Client: How does a binder grip a site where acidic and basic side chains sit among aromatic and greasy ones? My target is a 4Fe4S-binding SPASM domain-containing protein from Paenibacillus, and the binder is a nanobody.

Target sequence: MREVRHINLSDPDGQVYCCLRNRVVKLDDEQKQAFCSGCRMYAGEASGKGVECVWEDLRPVSDPHVVRDPYAELTSNQKRQIWPTDHLSTCMVFGG

Starting nanobody: QVQLVESGGGLVQAGGSLRLSCAASGFTVRKNDMHWYRQAPGKEREWVAAITSGSGRTHYADSVKGRFTISRDNAKNTVYLQMNSLKPEDTAVYYCNVEKRESYYEYVDYWGQGTQVTVSA

Structure prediction before any mutation:
């Protein structure tokens, strides 16, 4: 099992790649409280603004893996096989 | 109520161009991140392009970068996808998408019905 520390840096619009949601999101208070705080992959704030997340990455990436462009990360990771319900506590999981 | 209606799809020869439209109602396009996705037969839906709320910065999947352009017309509350230099592998149903926060912990994706784009060799 190869868990990689992902350093997801915010872009100029305050956006990061969120593996849990498999999308680019604004890293605002709502994202942090609704998703990051209950996410088992969350590993804290990234220095220089962003979030650190630890998850098993099957791509040939370095550890740590620094993400400067969230949309480039989204494109390279579109076929990931992470199930969001496996990574949220029941009190933080809401259906969409 | 949130509604997205795509149009502008059709049959086109490789190398041709199409412009897709996504007419939005029930929310303001300028205030929301807007996306295009596509889904080819037998494949999972994939992200194609985004235009960011406020700033209007645009982003593209590598497979379409340089060929496709996302834009918006805030007065018409409409998002566009200009598709140039079309290839057979661009054949798919194209969907307009917005994610909206319905409650503190509830985020909902809204999709249109999709518009078929078919690119013949």

Consultant: It has to match the charges while covering the nonpolar surface between them. Every structure and binding outcome here is computed, and none is measured. Numbering is sequential along each chain, with no antibody scheme. Swaps are always in the nanobody, and residues belong to it unless I assign them to the target.

Client: Is binding lower or higher after Y105G, Y107L and D109L?

Consultant: Higher, by prediction, so this mutant becomes the baseline. All three swaps lie in CDR3. G105 gives up tyrosine's contacts with target A34 and M92, while L107 keeps target F35 and adds target E30 and Q31. L109 trades a salt bridge for packing against target R23, which gains hydrogen bonds to the nanobody's Y37 and N97. Leucine may suit the carbon stems of these polar side chains, but no swap earns the credit alone.

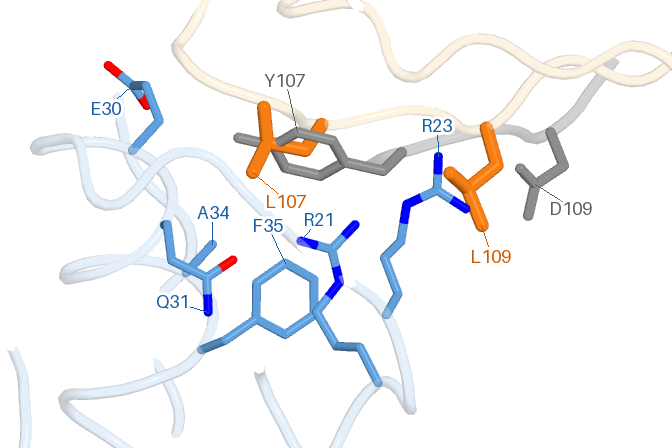
Y107L and D109L near target R23, E30, Q31 and F35, with old side chains gray, new ones orange and target residues blue. In every panel, a dashed line is a polar contact in that particular model; some don't hold up in repeat predictions, and the text doesn't count them.

Client: Is H35K with S55H an upgrade over the baseline?

Consultant: No, it's a large predicted downgrade. In the baseline, H35 in CDR1 grazes target R23 and Y71, and S55 in CDR2 hydrogen-bonds to target D13. The mutant has no reliable placement, so I can only infer that lysine is unwelcome beside arginine, or that histidine cannot replace the small hydroxyl.

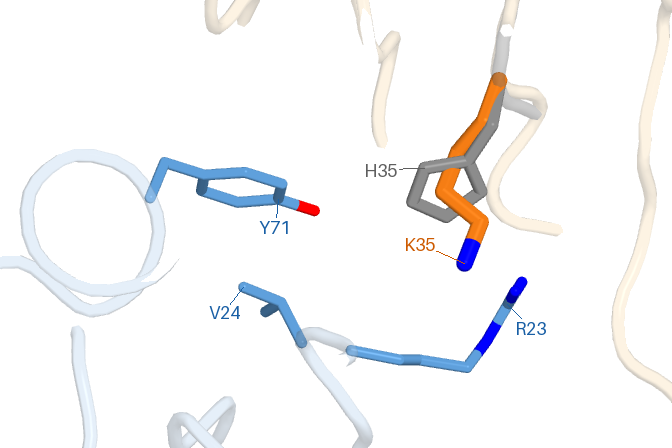
H35K overlaid on the baseline pose, near target R23, V24 and Y71.

Client: What happens to binding if we go with R101K, G105Y and L107F?

Consultant: It's predicted to get weaker. K101 preserves the salt bridge to target E30, and Y105 reaches target M92. F107 keeps target E30 and F35 but exchanges target Q31 for A34. The ring may fit less well than leucine, though these contacts don't clearly explain the loss.

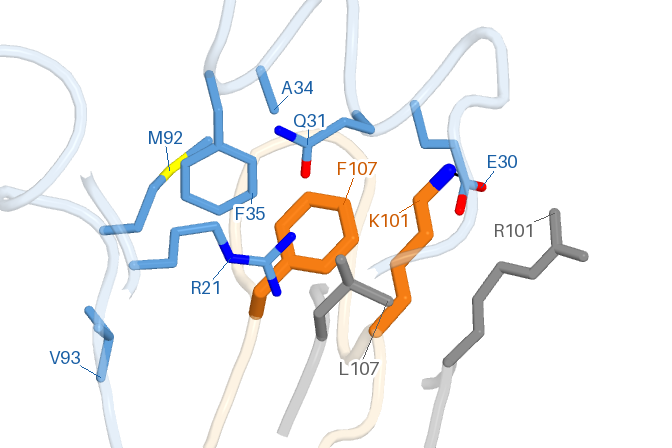
L107F and R101K near target E30, Q31, A34 and F35.

Client: For the D33E, N97D and E106H mutant, which way does binding move?

Consultant: Sharply downward in the prediction, with no dependable binding position. In the baseline, D33 in CDR1 pairs with target K26, N97 in CDR3 hydrogen-bonds to target R23, and E106 has no regular partner. Acids facing bases look sensible, so reach or the cost of burying a charge may be the trouble.

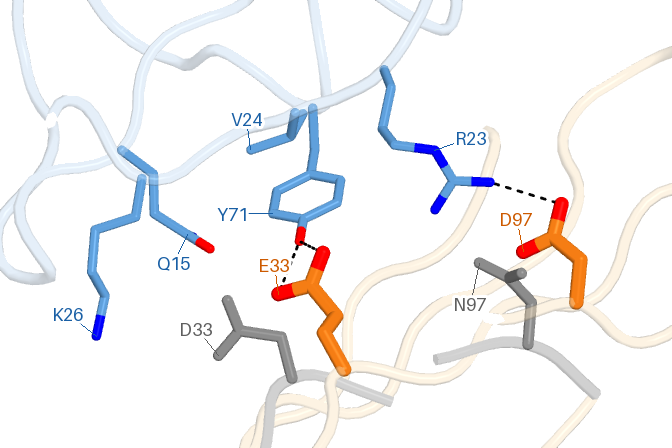
D33E and N97D near target R23 and K26.

Client: Any binding benefit from R101G and L109S?

Consultant: No benefit and no harm are predicted, and the baseline stays. G101 loses the salt bridge to target E30, S109 only skims target R23, and L107 slips off target E30. D33 gains packing against target K26. Apparently neither long side chain is essential here.

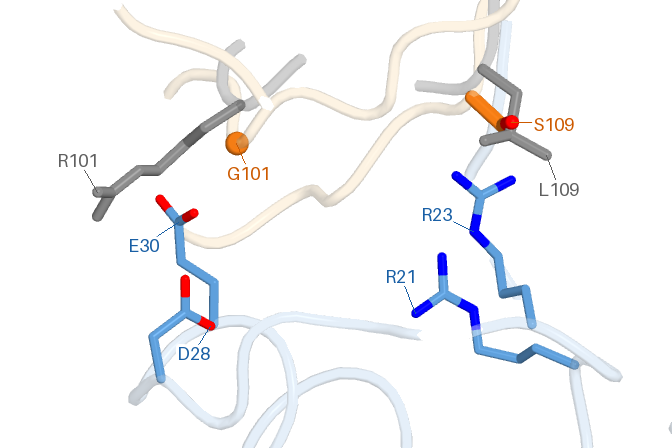
L109S and R101G near target R23, D28 and E30.

Client: Is binding lower or higher after D33E and S53K?

Consultant: Predicted binding is far lower. The baseline has D33 bridging to target K26 and S53, in CDR2, brushing the same lysine. The mutant's contacts are uncertain, but K53 could repel that lysine, and glutamate's extra carbon could misplace the acid.

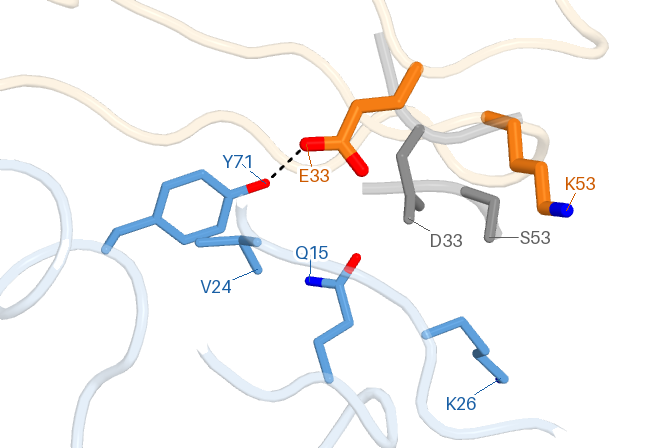
D33E and S53K near target Q15 and K26.

Client: Are H59G, Y104I and L107N an upgrade?

Consultant: No, a steep predicted downgrade, without a trustworthy pose. Y104 has no lasting contact in this baseline, but H59 in CDR2 rests against target Y71, and L107 covers target E30, Q31 and F35. Removing a ring and making the leucine polar plausibly weakens both patches.

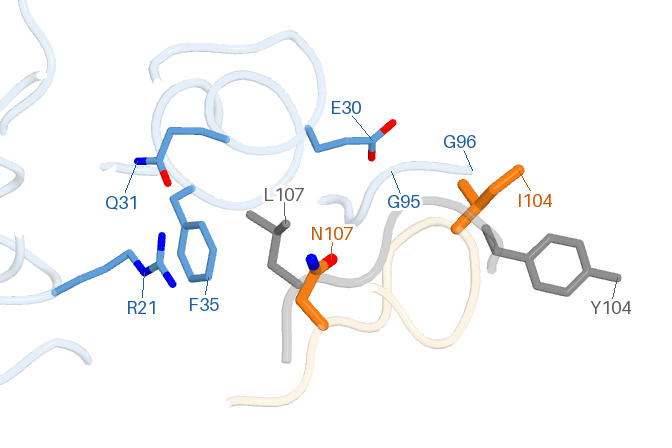
L107N and Y104I overlaid on the baseline pose, near target E30, Q31 and F35.

Client: What happens with S55L and L107V?

Consultant: Modelled binding gets weaker. L55 has no hydroxyl and loses the hydrogen bond to target D13. The shorter V107 still meets target E30 and F35 but no longer reaches target Q31. Either loss could be responsible.

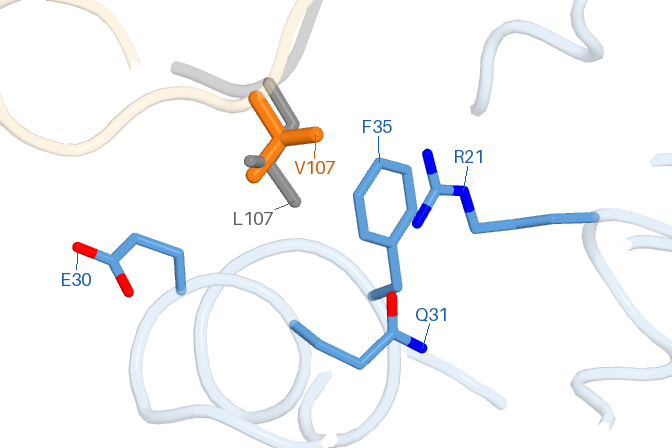
L107V near target E30, Q31 and F35.

Client: For T52N with G105P, what is the direction of any change?

Consultant: Upward: predicted binding improves, and this is the new baseline. In CDR2, N52 lies against target D13 as threonine does, and its amide adds hydrogen bonds to target Q15 and Y71. Where glycine only grazes target E30, P105 meets target Q33, and neighbouring Y104 settles against target D29, E30 and Q33. Proline may hold CDR3 in a useful shape, though the two swaps aren't separated.

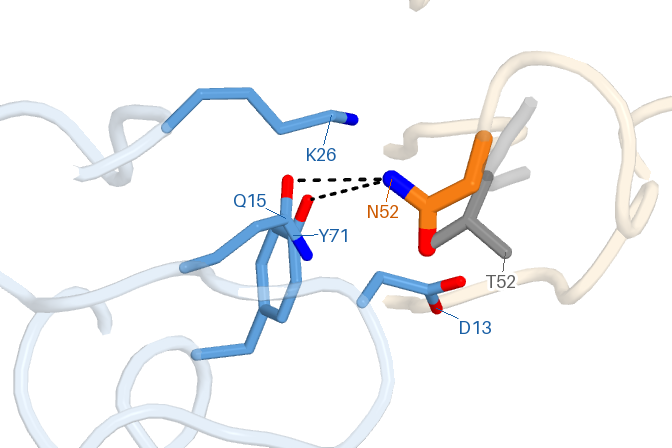
T52N near target D13, Q15 and Y71.

Client: Any benefit from R30E and L107Y?

Consultant: None. The pair is a serious predicted liability. Position 30 in CDR1 has no stable contact either way. Y107 retains target F35 but loses target E30 and Q31, plus a backbone hydrogen bond that this baseline makes to target G95. Elsewhere, R101, Y104 and P105 lose target D28, D29 and Q33 respectively. The bulky tyrosine may displace the loop, although the charge reversal could also contribute.

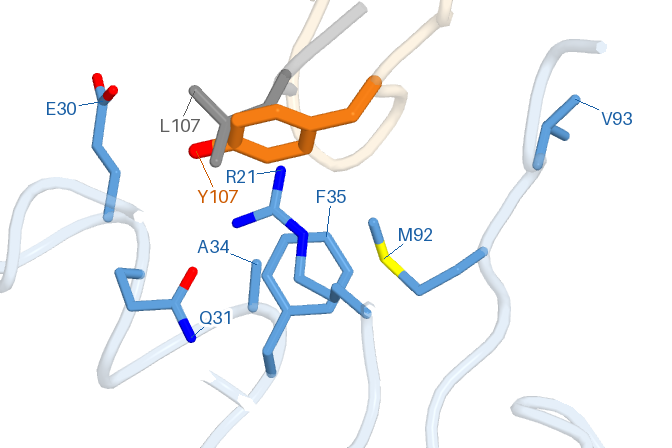
L107Y near target E30, Q31 and F35.

Client: Is binding lower or higher after D33S, N52T and P105Y?

Consultant: Much lower, as computed. S33 forfeits the salt bridge to target K26 and merely brushes target Q15. T52 stays against target D13 without asparagine's hydrogen bonds. Y105 leaves target Q33 for glancing contact with target A34, M92 and V93, while Y104 loses target D29 and gains a hydrogen bond to target Q33. The missing charge pair and the altered loop are both plausible causes.

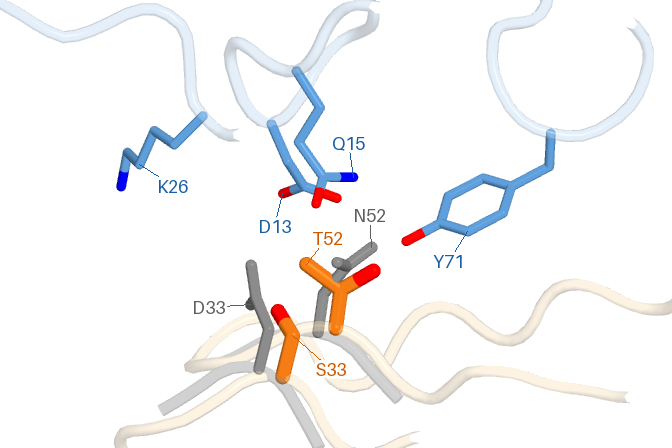
N52T and D33S near target D13, Q15, K26 and Y71.

Client: Is N52T with T58I an upgrade?

Consultant: No, it's a predicted sideways move, so the baseline keeps N52. T52 drops the hydrogen bonds to target Q15 and Y71 but makes one to target D13. Position 58 has no consistent contact before or after. Either small polar residue seems to serve at 52, which points toward D33S or P105Y as the previous mutant's problem.

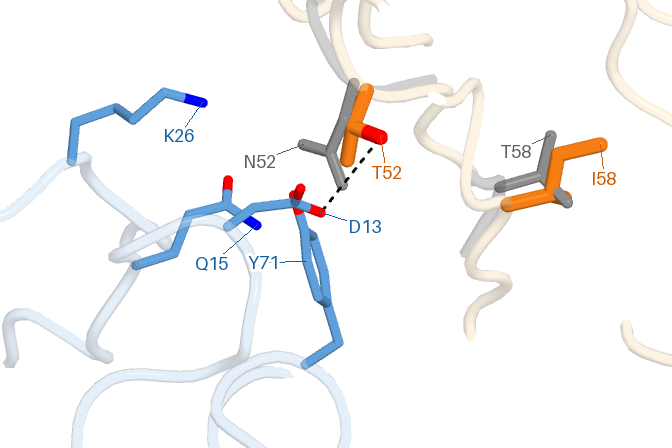
N52T and T58I with target D13, Q15 and Y71.

Client: What happens if we go with N52F and P105G?

Consultant: Expected binding gets much weaker, and the nanobody can't be placed with confidence. Phenylalanine cannot make asparagine's hydrogen bonds to target Q15 and Y71, and may crowd target D13. Glycine removes the ring that meets target Q33. Earlier baselines tolerate G105, so I suspect F52 more.

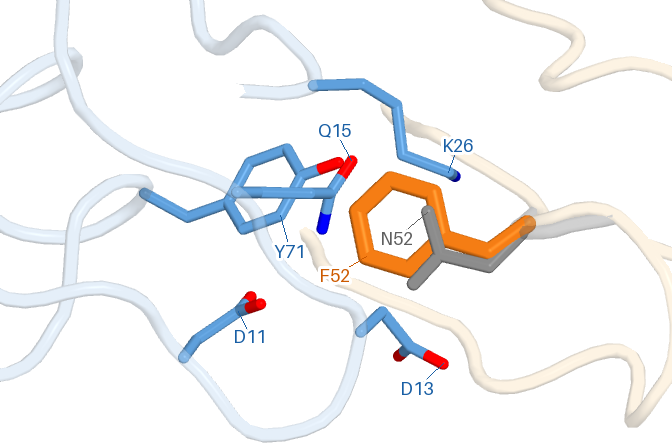
N52F overlaid on the baseline pose, near target D13, Q15 and Y71.

Client: Which way does binding go with D33Y, H35W and R57I?

Consultant: Steeply downward, the prediction says, and no credible pose emerges. The swaps remove the charges that pair D33 with target K26 and R57, in CDR2, with target D13. Tryptophan also adds bulk where H35 lightly meets target R23 and Y71. Lost salt bridges and crowding could both contribute.

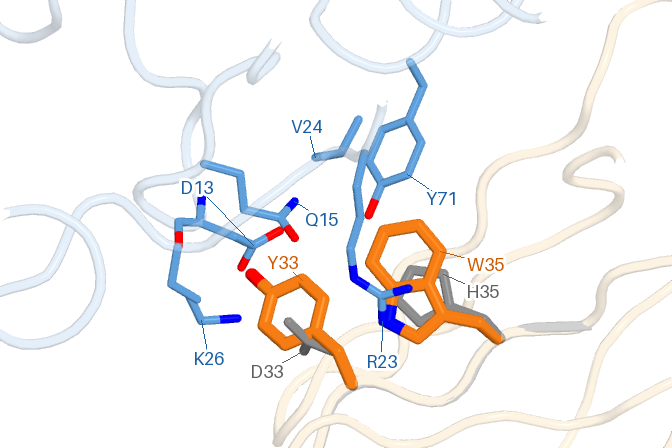
H35W and D33Y overlaid on the baseline pose, near target R23, K26 and Y71.

Client: Any benefit from S53A, Y104I and L109P?

Consultant: None; they're a major predicted liability, and the new contacts are unresolved. In the baseline, S53 hardly reaches target K26, Y104 spans target D29, E30 and Q33, and L109 leans on target R23. Isoleucine lacks the ring's flat face, and proline at 109 may distort the backbone.

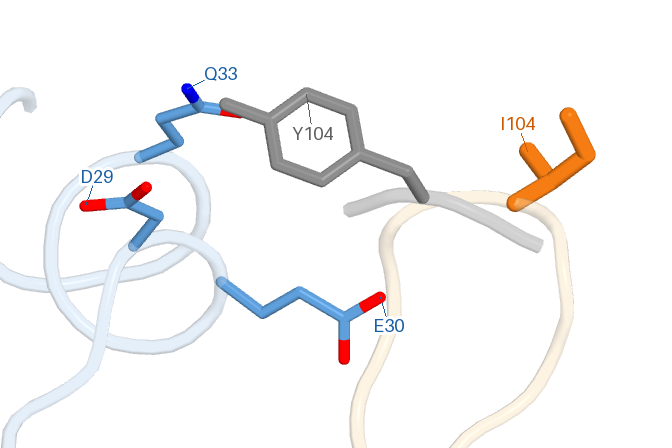
Y104I near target D29, E30 and Q33.

Client: Is binding lower or higher after S53G and Y104F?

Consultant: Higher in the prediction, and both swaps join the baseline. G53 gives up a marginal contact with target K26. F104 covers target D29, E30 and Q33 just as tyrosine does, so the hydroxyl appears dispensable. The contacts don't explain the gain or show which swap supplies it.

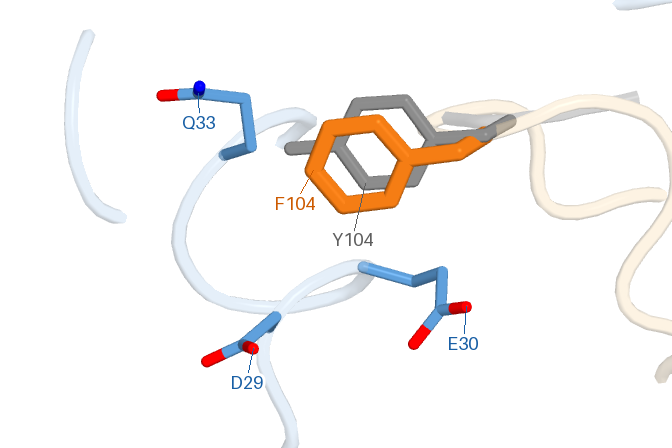
Y104F near target D29, E30 and Q33.

Client: Is R101L with E102K an upgrade?

Consultant: No, it's a predicted downgrade. L101 still touches target E30 but loses arginine's salt bridge to target D28, and L107 loses target Q31. Position 102 has no steady partner with either charge. An earlier mutant tolerates glycine at 101, so the lost bridge may not be the whole explanation.

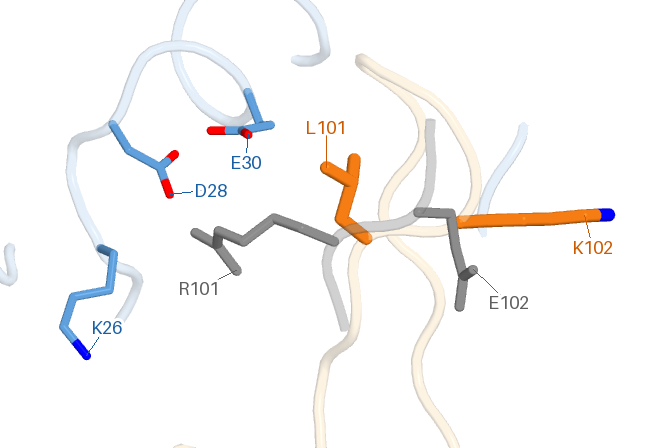
R101L and E102K with target K26, D28 and E30.

Client: What happens with E99D and L109M?

Consultant: Predicted binding gets far weaker. In CDR3, D99 keeps the salt bridge to target R21 and adds one to target R23, which M109 contacts much as leucine does. However, F104 loses target D29, P105 loses target Q33, and framework E46 loses target Q78. The nanobody may shift, so that a local gain costs contacts elsewhere.

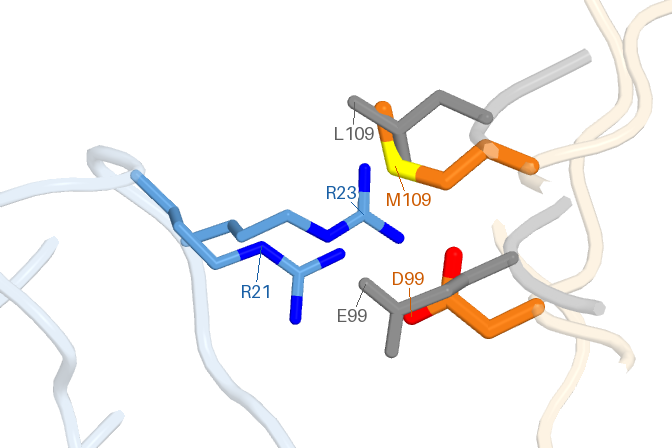
E99D and L109M near target R21 and R23.

Client: Which design comes out best overall?

Consultant: The one carrying T52N, S53G, Y104F, Y105P, Y107L and D109L relative to the start. Its predicted binding is far better than the starting nanobody's, with moderate confidence in the modelled interface.

Final nanobody: QVQLVESGGGLVQAGGSLRLSCAASGFTVRKNDMHWYRQAPGKEREWVAAINGGSGRTHYADSVKGRFTISRDNAKNTVYLQMNSLKPEDTAVYYCNVEKRESFPELVLYWGQGTQVTVSA

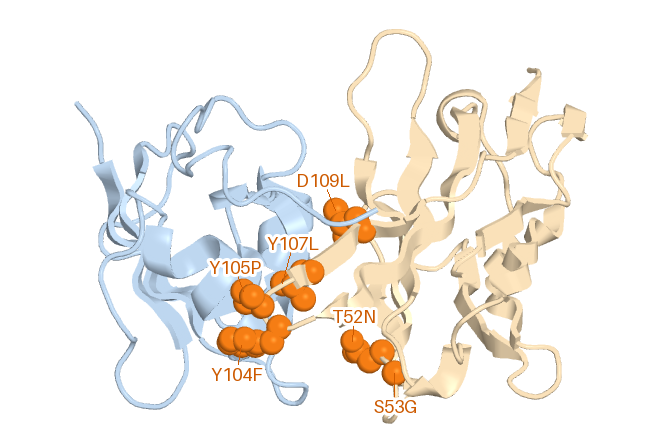
The whole final complex, with the target pale blue, the nanobody pale orange and side chains that differ from the start as orange spheres.

Client: So what does this target want from a binder?

Consultant: The predictions favor well-placed opposite charges: D33 for target K26, E99 for target R21, R57 for target D13 and, less decisively, R101 for target D28. They favor small polar side chains near target D13, with asparagine or threonine at 52 and serine at 55. Target R23 takes hydrogen bonds from Y37 and N97 and needs no acid at 109, where leucine serves. W47, A50 and H59 cover target Y71.

Along the target helix from D29 to F35, the favored CDR3 has an aromatic ring at 104, proline at 105 and leucine at 107. Every mutant replacing that leucine fares worse, although always alongside other swaps.

With the same caution, the predictions argue against replacing D33, putting lysine near target R23 or K26, adding bulk at 35, 52 or 55, and using isoleucine at 104. They also favor keeping the fit across the whole site over gaining an extra salt bridge.